# Mutations in a nanobody designed against a Vibrio OmpR/PhoB-type domain

The target, an OmpR/PhoB-type domain-containing protein from Vibrio (possibly one domain of it): MNNVLQKARTTDSTIRIGELNYNPFSRELSNSEGSVSLEQRNLDILELLLENVGIPQTSEDIIERIWDSKFVSKNVISNRISSLRATLRDLDQTNDPNKTLITYPKKGYYLNPESVSILDIKKKRLRQEKRKRKI

The starting nanobody, numbered sequentially rather than by an antibody scheme: EVKLVESGGGLVQPGGSLRLSCAASGSTSNINVMGWYRQTPGKQRDLVADILTIGLTNYGDSVKGRFTISRDNTKNTVYLQMNSLKPEDTAVYYCYGFSYDQTDYWGQGTQVTVSS

Structure prediction before any mutation:
């Protein structure tokens, strides 16, 4: 399934990315310690990549989808990708962000399908109950 | 550090076939893309074909349908099957590797010559 974002939304599910969870409704990334919100453009890029898991999105694809201006440079996109990787690195100490959010030269960027899955609602509840019991 | 070693080049008649191999050694778990570029004197290296660890392939326009790239992830080896060779395929063929941390690696090159 390439459009993981849409599937998660239609099933009221959380998305797992490496060791992180992305909630498509609150639009927050979380790990075992808490949640963060991304800057709007980085969030838009993450969601575009979640709509196209395993399918490289060129800088041009990203610009066309997210910006209404043809004057956005490829450097803006590469900087945003680097910022997303930095966020992944900060929140996920287990996985290499370069193996989660992958560059394919001249073809673009994509999320590794092996790093992305949809969490069952029952598993989500169990995790929340497990954390509460530890307090 | 990654080292790439090519083999399989040589002289072949038009319409013939060759198979190139390239073995990677060193920090090979960090290599996402493997493939082949070629270069004729006075020109830049042009993509021939590449292949990702997940099996996604990309071919240069001039070789589509004639060349096939494949990869053995357990041996960290990439192969290029070149069929229906033409004189314009004559070039030095370089093995190429690209890491997840975006480092380029190049082999030493192997000459392919297609001539009567």
């Amino acid at each position: 399934m390439n459009n993981v974002l849409q599937k998660a939304r239609t099933t009221d599910s959380t998305i797992r990315i490496g060791e992180l969870n992305y909630n498509p409704f609150s639009r927050e990334l979380s790990n075992s310690e808490g949640s963060v919100s991304l800057e709007q453009r980085n969030l838009d890029i993450l969601e575009l990549l979640l709509e196209n898991v395993g399918i490289p999105q060129t800088s041009e694809d990203i610009i066309e989808r997210i910006w209404d201006s043809k004057f956005v440079s490829k450097n803006v996109i590469s900087n945003r990708i680097s910022s997303l990787r930095a966020t992944l690195r900060d929140l996920d100490q287990t996985n290499d962000p370069n193996k989660t959010l992958i560059t394919y030269p001249k073809k673009g960027y994509y999320l590794n399908p092996e790093s992305v899955s949809i969490l069952d609602i029952k598993k989500k509840r169990l995790r929340q109950e497990k954390r509460k019991r530890k307090i | 550090e990654v080292k790439l070693v090519e083999s399989g080049g040589g002289l072949v008649q038009p319409g013939g076939s060759l198979r190139l191999s390239c073995a990677a050694s060193g920090s090979t778990s960090n290599i996402n893309v493997m493939g082949w570029y070629r270069q004729t004197p006075g020109k830049q290296r042009d993509l021939v074909a590449d292949i990702l660890t997940i099996g996604l392939t990309n071919y240069g326009d001039s070789v589509k349908g004639r060349f096939t790239i494949s990869r053995d992830n357990t041996k960290n080896t990439v192969y290029l099957q070149m069929n229906s060779l033409k004189p314009e395929d004559t070039a030095v063929y370089y093995c190429y590797g690209f890491s997840y941390d975006q480092t380029d690696y190049w082999g030493q090159g192997t000459q392919v010559t297609v001539s009567s």

All structures and binding changes described here were predicted by computation, and none was observed experimentally.

1. S29R was expected to weaken the complex with the target. In the starting design, S29 of the binder's CDR1 formed a hydrogen bond through its backbone to target K99. With arginine, no reliable binding pose emerged. A backbone bond does not require serine, so the longer side chain may simply have been hard to accommodate. The starting design remained the running best.

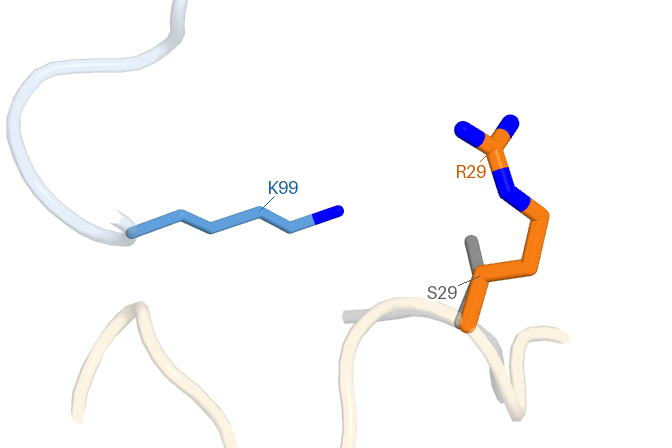
S29R beside target K99, with the old side chain in gray, the new one in orange and target residues in blue. Here and below, any dashes link polar atoms that lie close in one sampled model; some don't hold up in repeat predictions, and the text doesn't count them.

2. For the S29Y variant, predicted binding was weaker than the running best's. The binder could no longer be placed with certainty, leaving the backbone bond to target K99 unconfirmed. Since a charged residue and a neutral aromatic one had both fared poorly, size was a likelier common cause than charge.

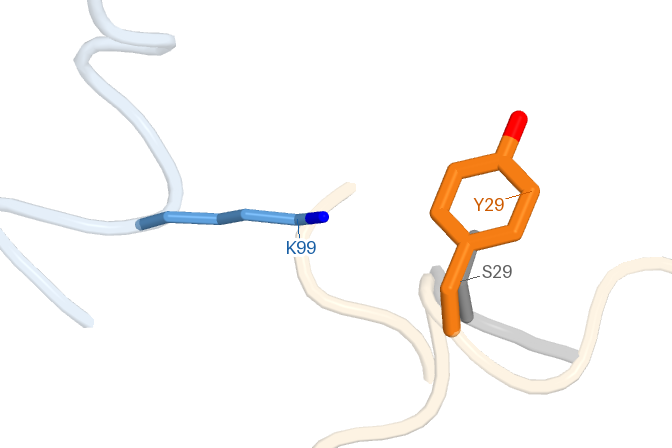
S29Y beside target K99.

3. Y100Q was predicted to bind worse. The binder's Y100, in CDR3, had rested against target N98 and K99 in a helix and I102 in a strand. The glutamine variant had no well-defined pose. Glutamine can form hydrogen bonds but lacks tyrosine's broad, rigid face, which probably suited a surface spread over several residues.

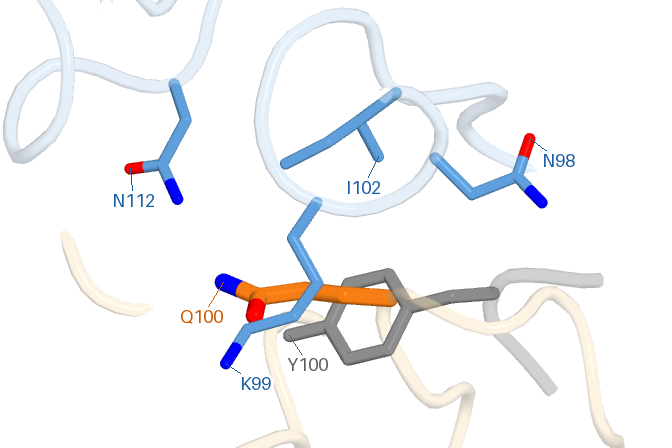
Y100Q with target N98, K99, I102 and N112.

4. Variant L52F, modelled against the target, showed a loss in affinity. L52 of the binder's CDR2 had lain against target Y104 and Y110. Phenylalanine can pair well with tyrosine rings, but here the model found no convincing arrangement of the complex. The space beside those rings may have been too tight for a larger residue.

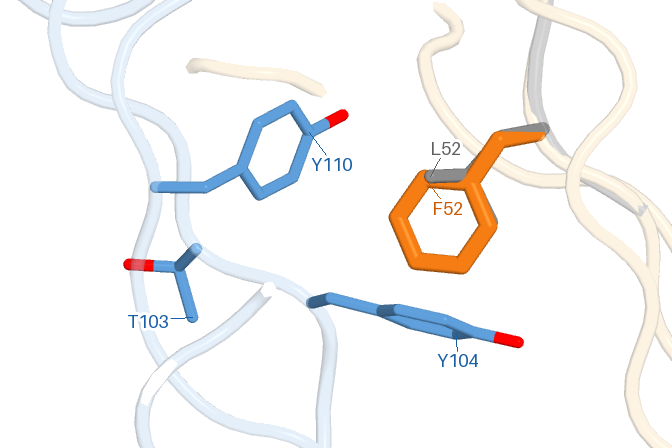
L52F laid onto the earlier design's pose, with target T103, Y104 and Y110.

5. F98M and Y100D together were expected to weaken the complex. In the binder's CDR3, F98 had covered target P105, and Y100 had met target N98, K99 and I102. The double variant yielded no dependable pose. Loss of aromatic packing was a plausible cause, though the effects of the two mutations could not be separated.

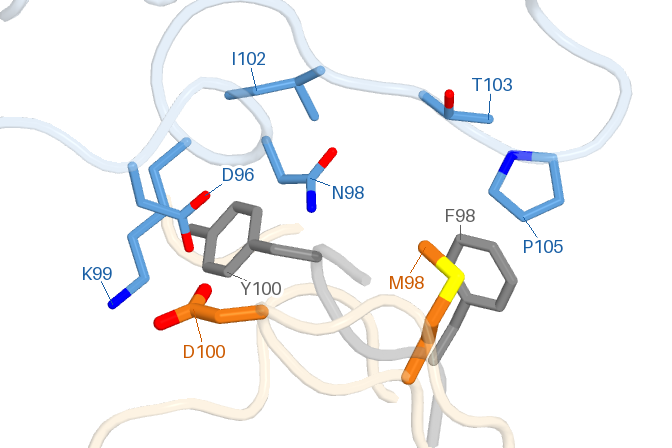
F98M and Y100D laid onto the earlier design's pose, with target N98, K99, I102 and P105 among the residues drawn.

6. For the V33I variant, binding was predicted to be much stronger than the running best's. The binder's residue 33, in CDR1, lay against target Y104 both before and after, so no new partner explained the gain. Isoleucine keeps valine's branching and adds one carbon, which may have filled the space beside the ring more completely. V33I was carried forward.

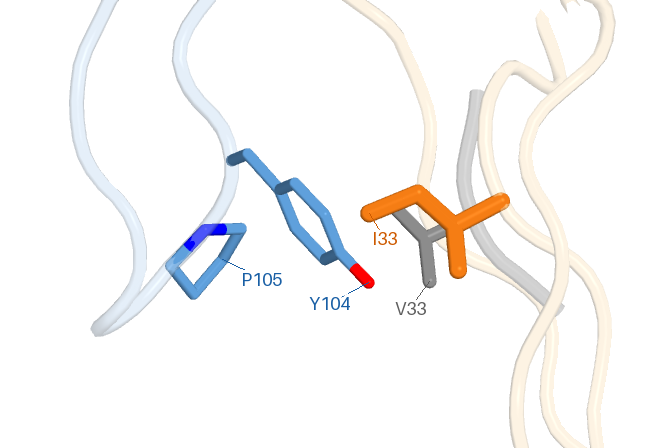
V33I with target Y104 and P105.

7. On Q102E, the prediction was for better binding. The binder's Q102, in CDR3, had only packed against target T103. Glutamate kept that contact, added a hydrogen bond to T103 and formed a salt bridge with target R85. With nearly the same shape as glutamine, it seemingly supplied a complementary charge without disturbing the fit. Q102E joined V33I in the running best.

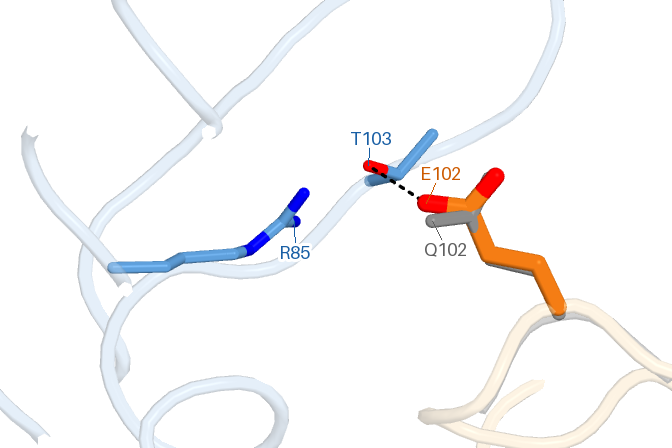
Q102E with target R85 and T103.

8. Variant N58R came out of the modelling with a large loss in affinity. In the running best, N58 of the binder's CDR2 sat against target K107, whereas the arginine variant could not be positioned reliably. Repulsion between positive charges may have contributed, but so may the extra length of the side chain. Asparagine was retained.

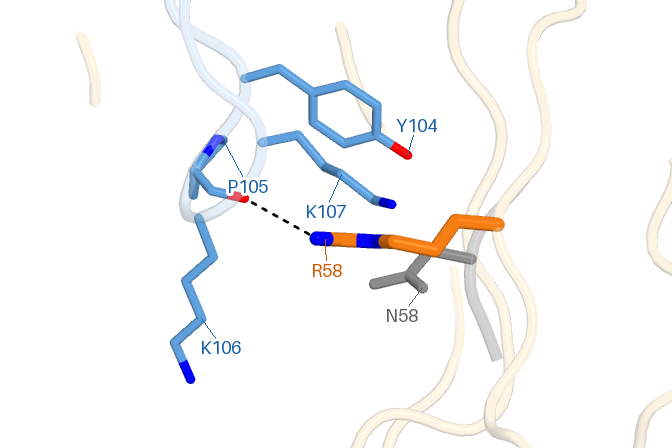
N58R with target Y104, P105, K106 and K107.

9. E102N was expected to weaken the complex greatly. The binder's E102 had bridged to target R85 while hydrogen-bonding to and resting on target T103. With asparagine, no credible pose was obtained. Asparagine is both neutral and one carbon shorter, so the three residues tried here suggested that reach mattered as well as charge. Glutamate stayed.

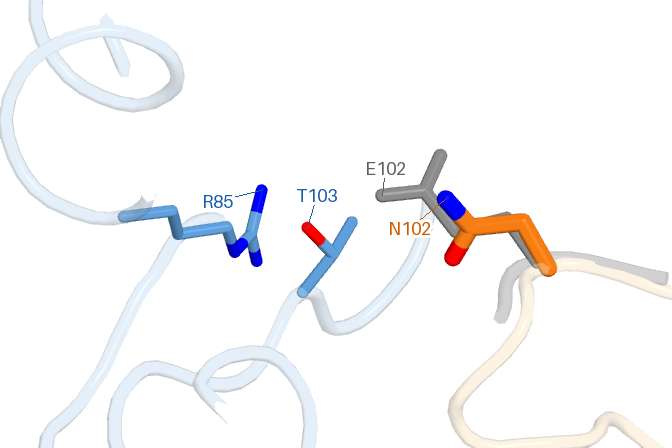
E102N with target R85 and T103.

10. For the I54L variant, expected binding was weaker than the running best's. I54 of the binder's CDR2 had touched target G54 and Y110. Leucine kept Y110 but exchanged G54 for target P113. The two residues are isomers of similar hydrophobicity, so the position of the branch probably decided the fit. Isoleucine was kept.

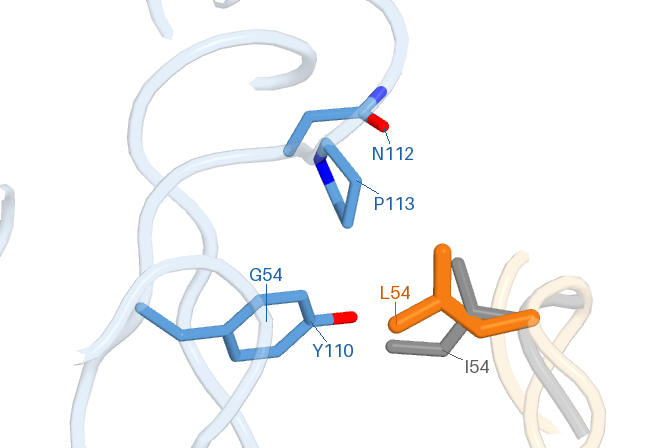
I54L with target G54, Y110, N112 and P113.

11. L52P combined with T53R was predicted to bind better. In the binder's CDR2, L52 had contacted target Y104 and Y110, whereas proline contacted only Y104. Residue 53 had no consistent target partner as either threonine or arginine. The contacts therefore did not explain the gain. Proline may have restrained the loop in a useful shape, but neither mutation could be credited alone. Both were carried forward alongside V33I and Q102E.

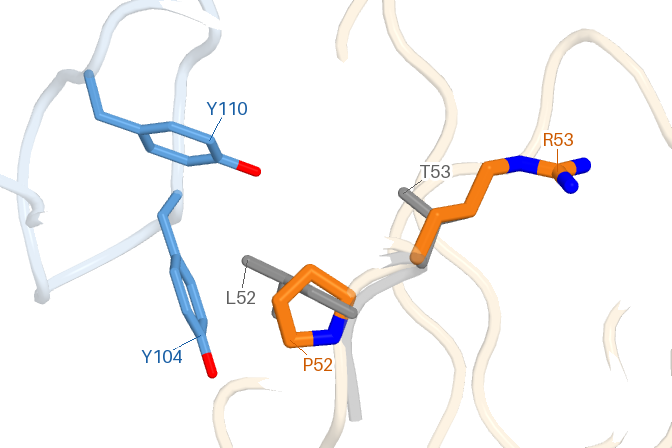
L52P and T53R with target Y104 and Y110.

12. Variant N58E showed a large loss in computed affinity. Glutamate preserved the binder's contact with target K107 and even added a salt bridge to it. Elsewhere, however, binder I54 left target G54 and Y110 for E114, binder L56 lost target P56, and binder I33 gained target P105. The ion pair apparently did not repay this rearrangement. With longer residues of either charge now disfavored, position 58 seemed to depend on a compact fit, and N58 stayed.

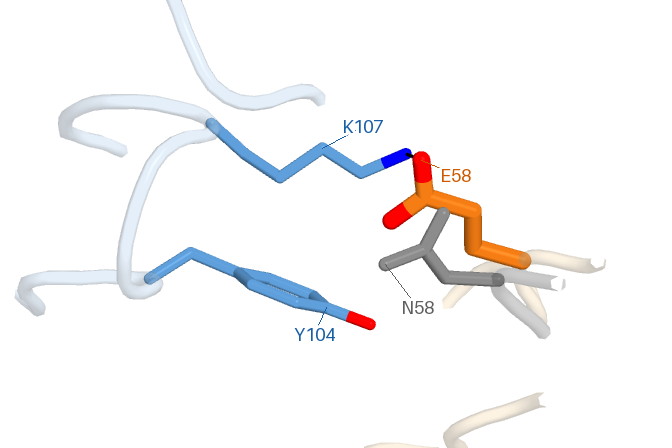
N58E with target Y104 and K107.

13. F98W together with E102L was expected to weaken the complex greatly. The binder's F98 had lain on target P105, and its E102 had engaged target R85 and T103. The variant's placement was left uncertain. Leucine can make neither of glutamate's polar bonds, and tryptophan may have crowded the proline, but the share of each mutation was unknown. Neither was adopted.

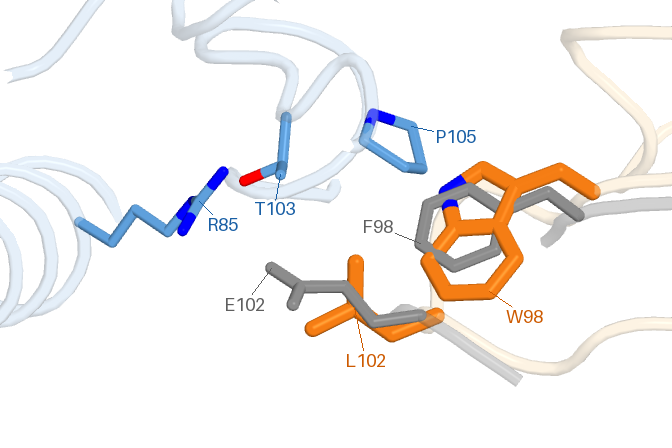
F98W and E102L with target R85, T103 and P105.

14. For the variant carrying N32V and P52L, predicted binding was far weaker than the running best's. The binder's N32, in CDR1, had hydrogen-bonded to target Y110, and its P52 had rested on target Y104. No trustworthy pose remained. Valine's side chain cannot form hydrogen bonds, and leucine had been tolerated at 52 earlier, which cast suspicion on N32V. That leucine had not been next to R53, however, so the cause stayed open and both mutations were dropped.

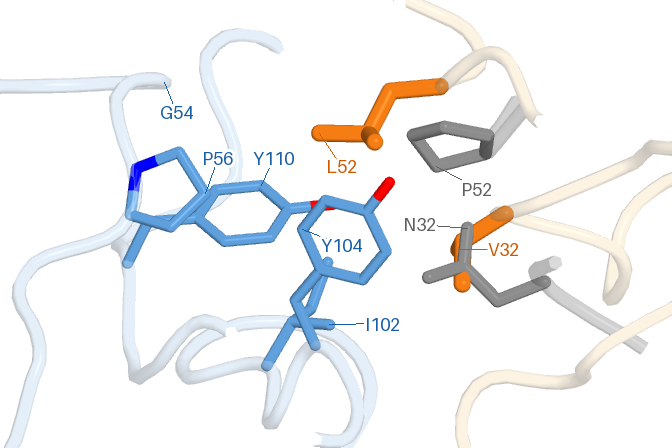
N32V and P52L with target G54, P56, I102, Y104 and Y110.

15. On D50N, the prediction was for much worse binding. D50 of the binder's CDR2 had both packed against target Y104 and hydrogen-bonded to it. Asparagine kept only the packing. Binder I54 moved from target G54, Y110 and P113 to E114, while binder I33 gained target P105 and the backbone of binder L56 bonded to Y104. A carboxylate accepts a hydrogen bond from tyrosine more strongly than an amide does, and that bond may have held CDR2 in register. Aspartate was retained.

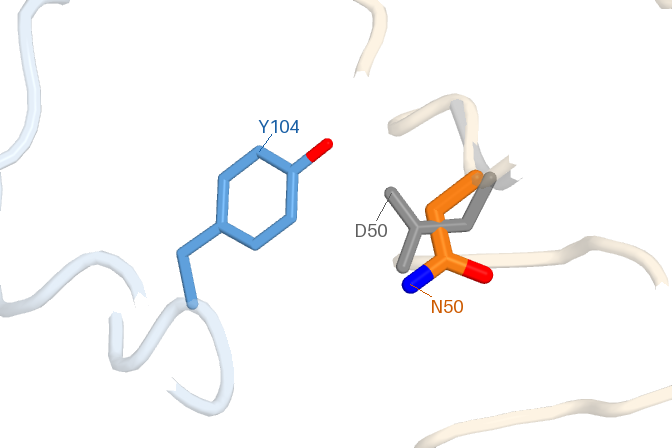
D50N beside target Y104.

16. Variant D101G, modelled against the target, suffered a large loss in affinity. The binder's residue 101, in CDR3, only grazed target N98 before and after, so its own contacts offered no explanation. Farther away, binder I54 again traded target G54 and Y110 for E114, and binder L56 lost target P56. Glycine may have loosened the backbone between binder Y100 and E102, letting the nanobody settle differently. D101 stayed.

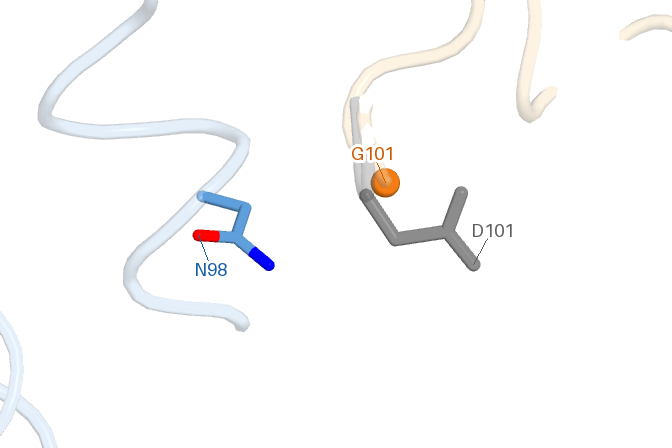
D101G beside target N98.

17. F98V with E102N was expected to weaken the complex greatly. At binder position 98, valine only brushed target P105, which phenylalanine had covered. At 102, asparagine lost the salt bridge to target R85 and the hydrogen bond to T103, making only faint contact with T103 and P105. Binder N32 also lost its bond to target Y110. E102N alone had already been very unfavorable, so the cost of F98V could not be judged. Neither was kept.

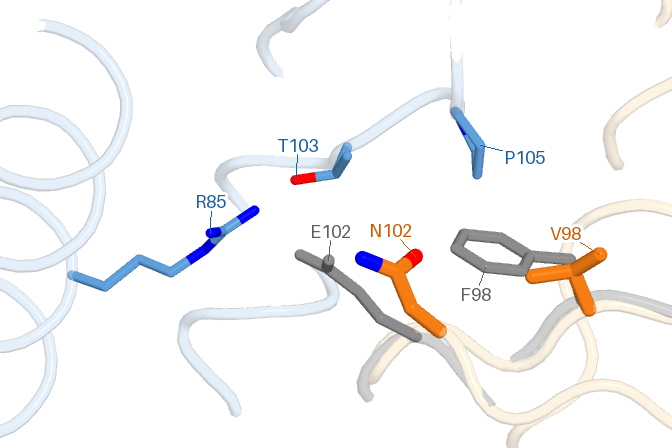
F98V and E102N with target R85, T103 and P105.

18. For the variant with N58L and Y100H, expected binding was far weaker than the running best's. The binder's N58 had adjoined target K107, and its Y100 had spanned target N98, K99 and I102. The model settled on no firm pose. Leucine removed a polar amide, and histidine offered a smaller ring than tyrosine. Both positions had been sensitive to single mutations, so either change could have been responsible, and neither was adopted.

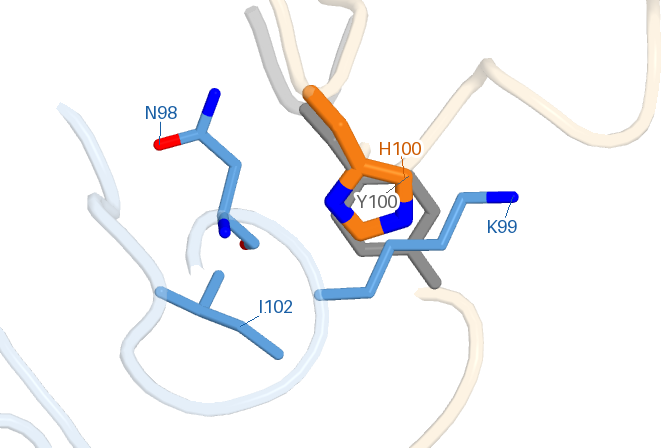
Y100H laid onto the earlier design's pose, with target N98, K99 and I102.

The best design overall was variant 11, carrying V33I, L52P, T53R and Q102E. It was predicted to bind far better than the starting nanobody, with a confidently modelled interface.

Its sequence: EVKLVESGGGLVQPGGSLRLSCAASGSTSNINIMGWYRQTPGKQRDLVADIPRIGLTNYGDSVKGRFTISRDNTKNTVYLQMNSLKPEDTAVYYCYGFSYDETDYWGQGTQVTVSS

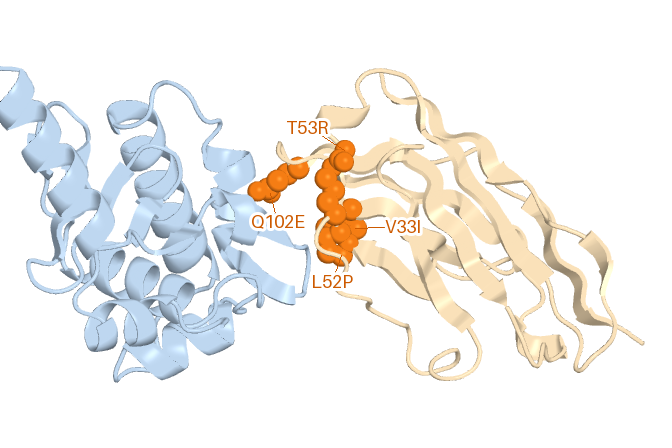
The whole final complex, with the target in pale blue, the binder in pale orange and the side chains that differ from the start as orange spheres.

The predictions favored a binder that fitted closely around target Y104, with isoleucine at binder position 33 and a hydrogen-bonding aspartate at 50. Proline at 52 also lay on this ring, though its benefit was seen only together with R53. Nearby, binder N32 bonded to target Y110, I54 covered target G54, Y110 and P113, L56 met target P56, and the compact, neutral N58 adjoined target K107. In CDR3, the predictions favored tyrosine at 100 against target N98, K99 and I102, and an acid with glutamate's reach at 102 for target R85 and T103. Binder F98 covered target P105, although it was never varied alone.

The predictions disfavored bulky residues at binder position 29, phenylalanine at 52, leucine at 54, long charged residues at 58, asparagine at 50 or 102, glutamine at 100 and glycine at 101. They favored small refinements of shape and charge that preserved the surrounding fit, and a new salt bridge was predicted to be no advantage when it came with the loss of CDR2 packing on target G54, P56 and Y110.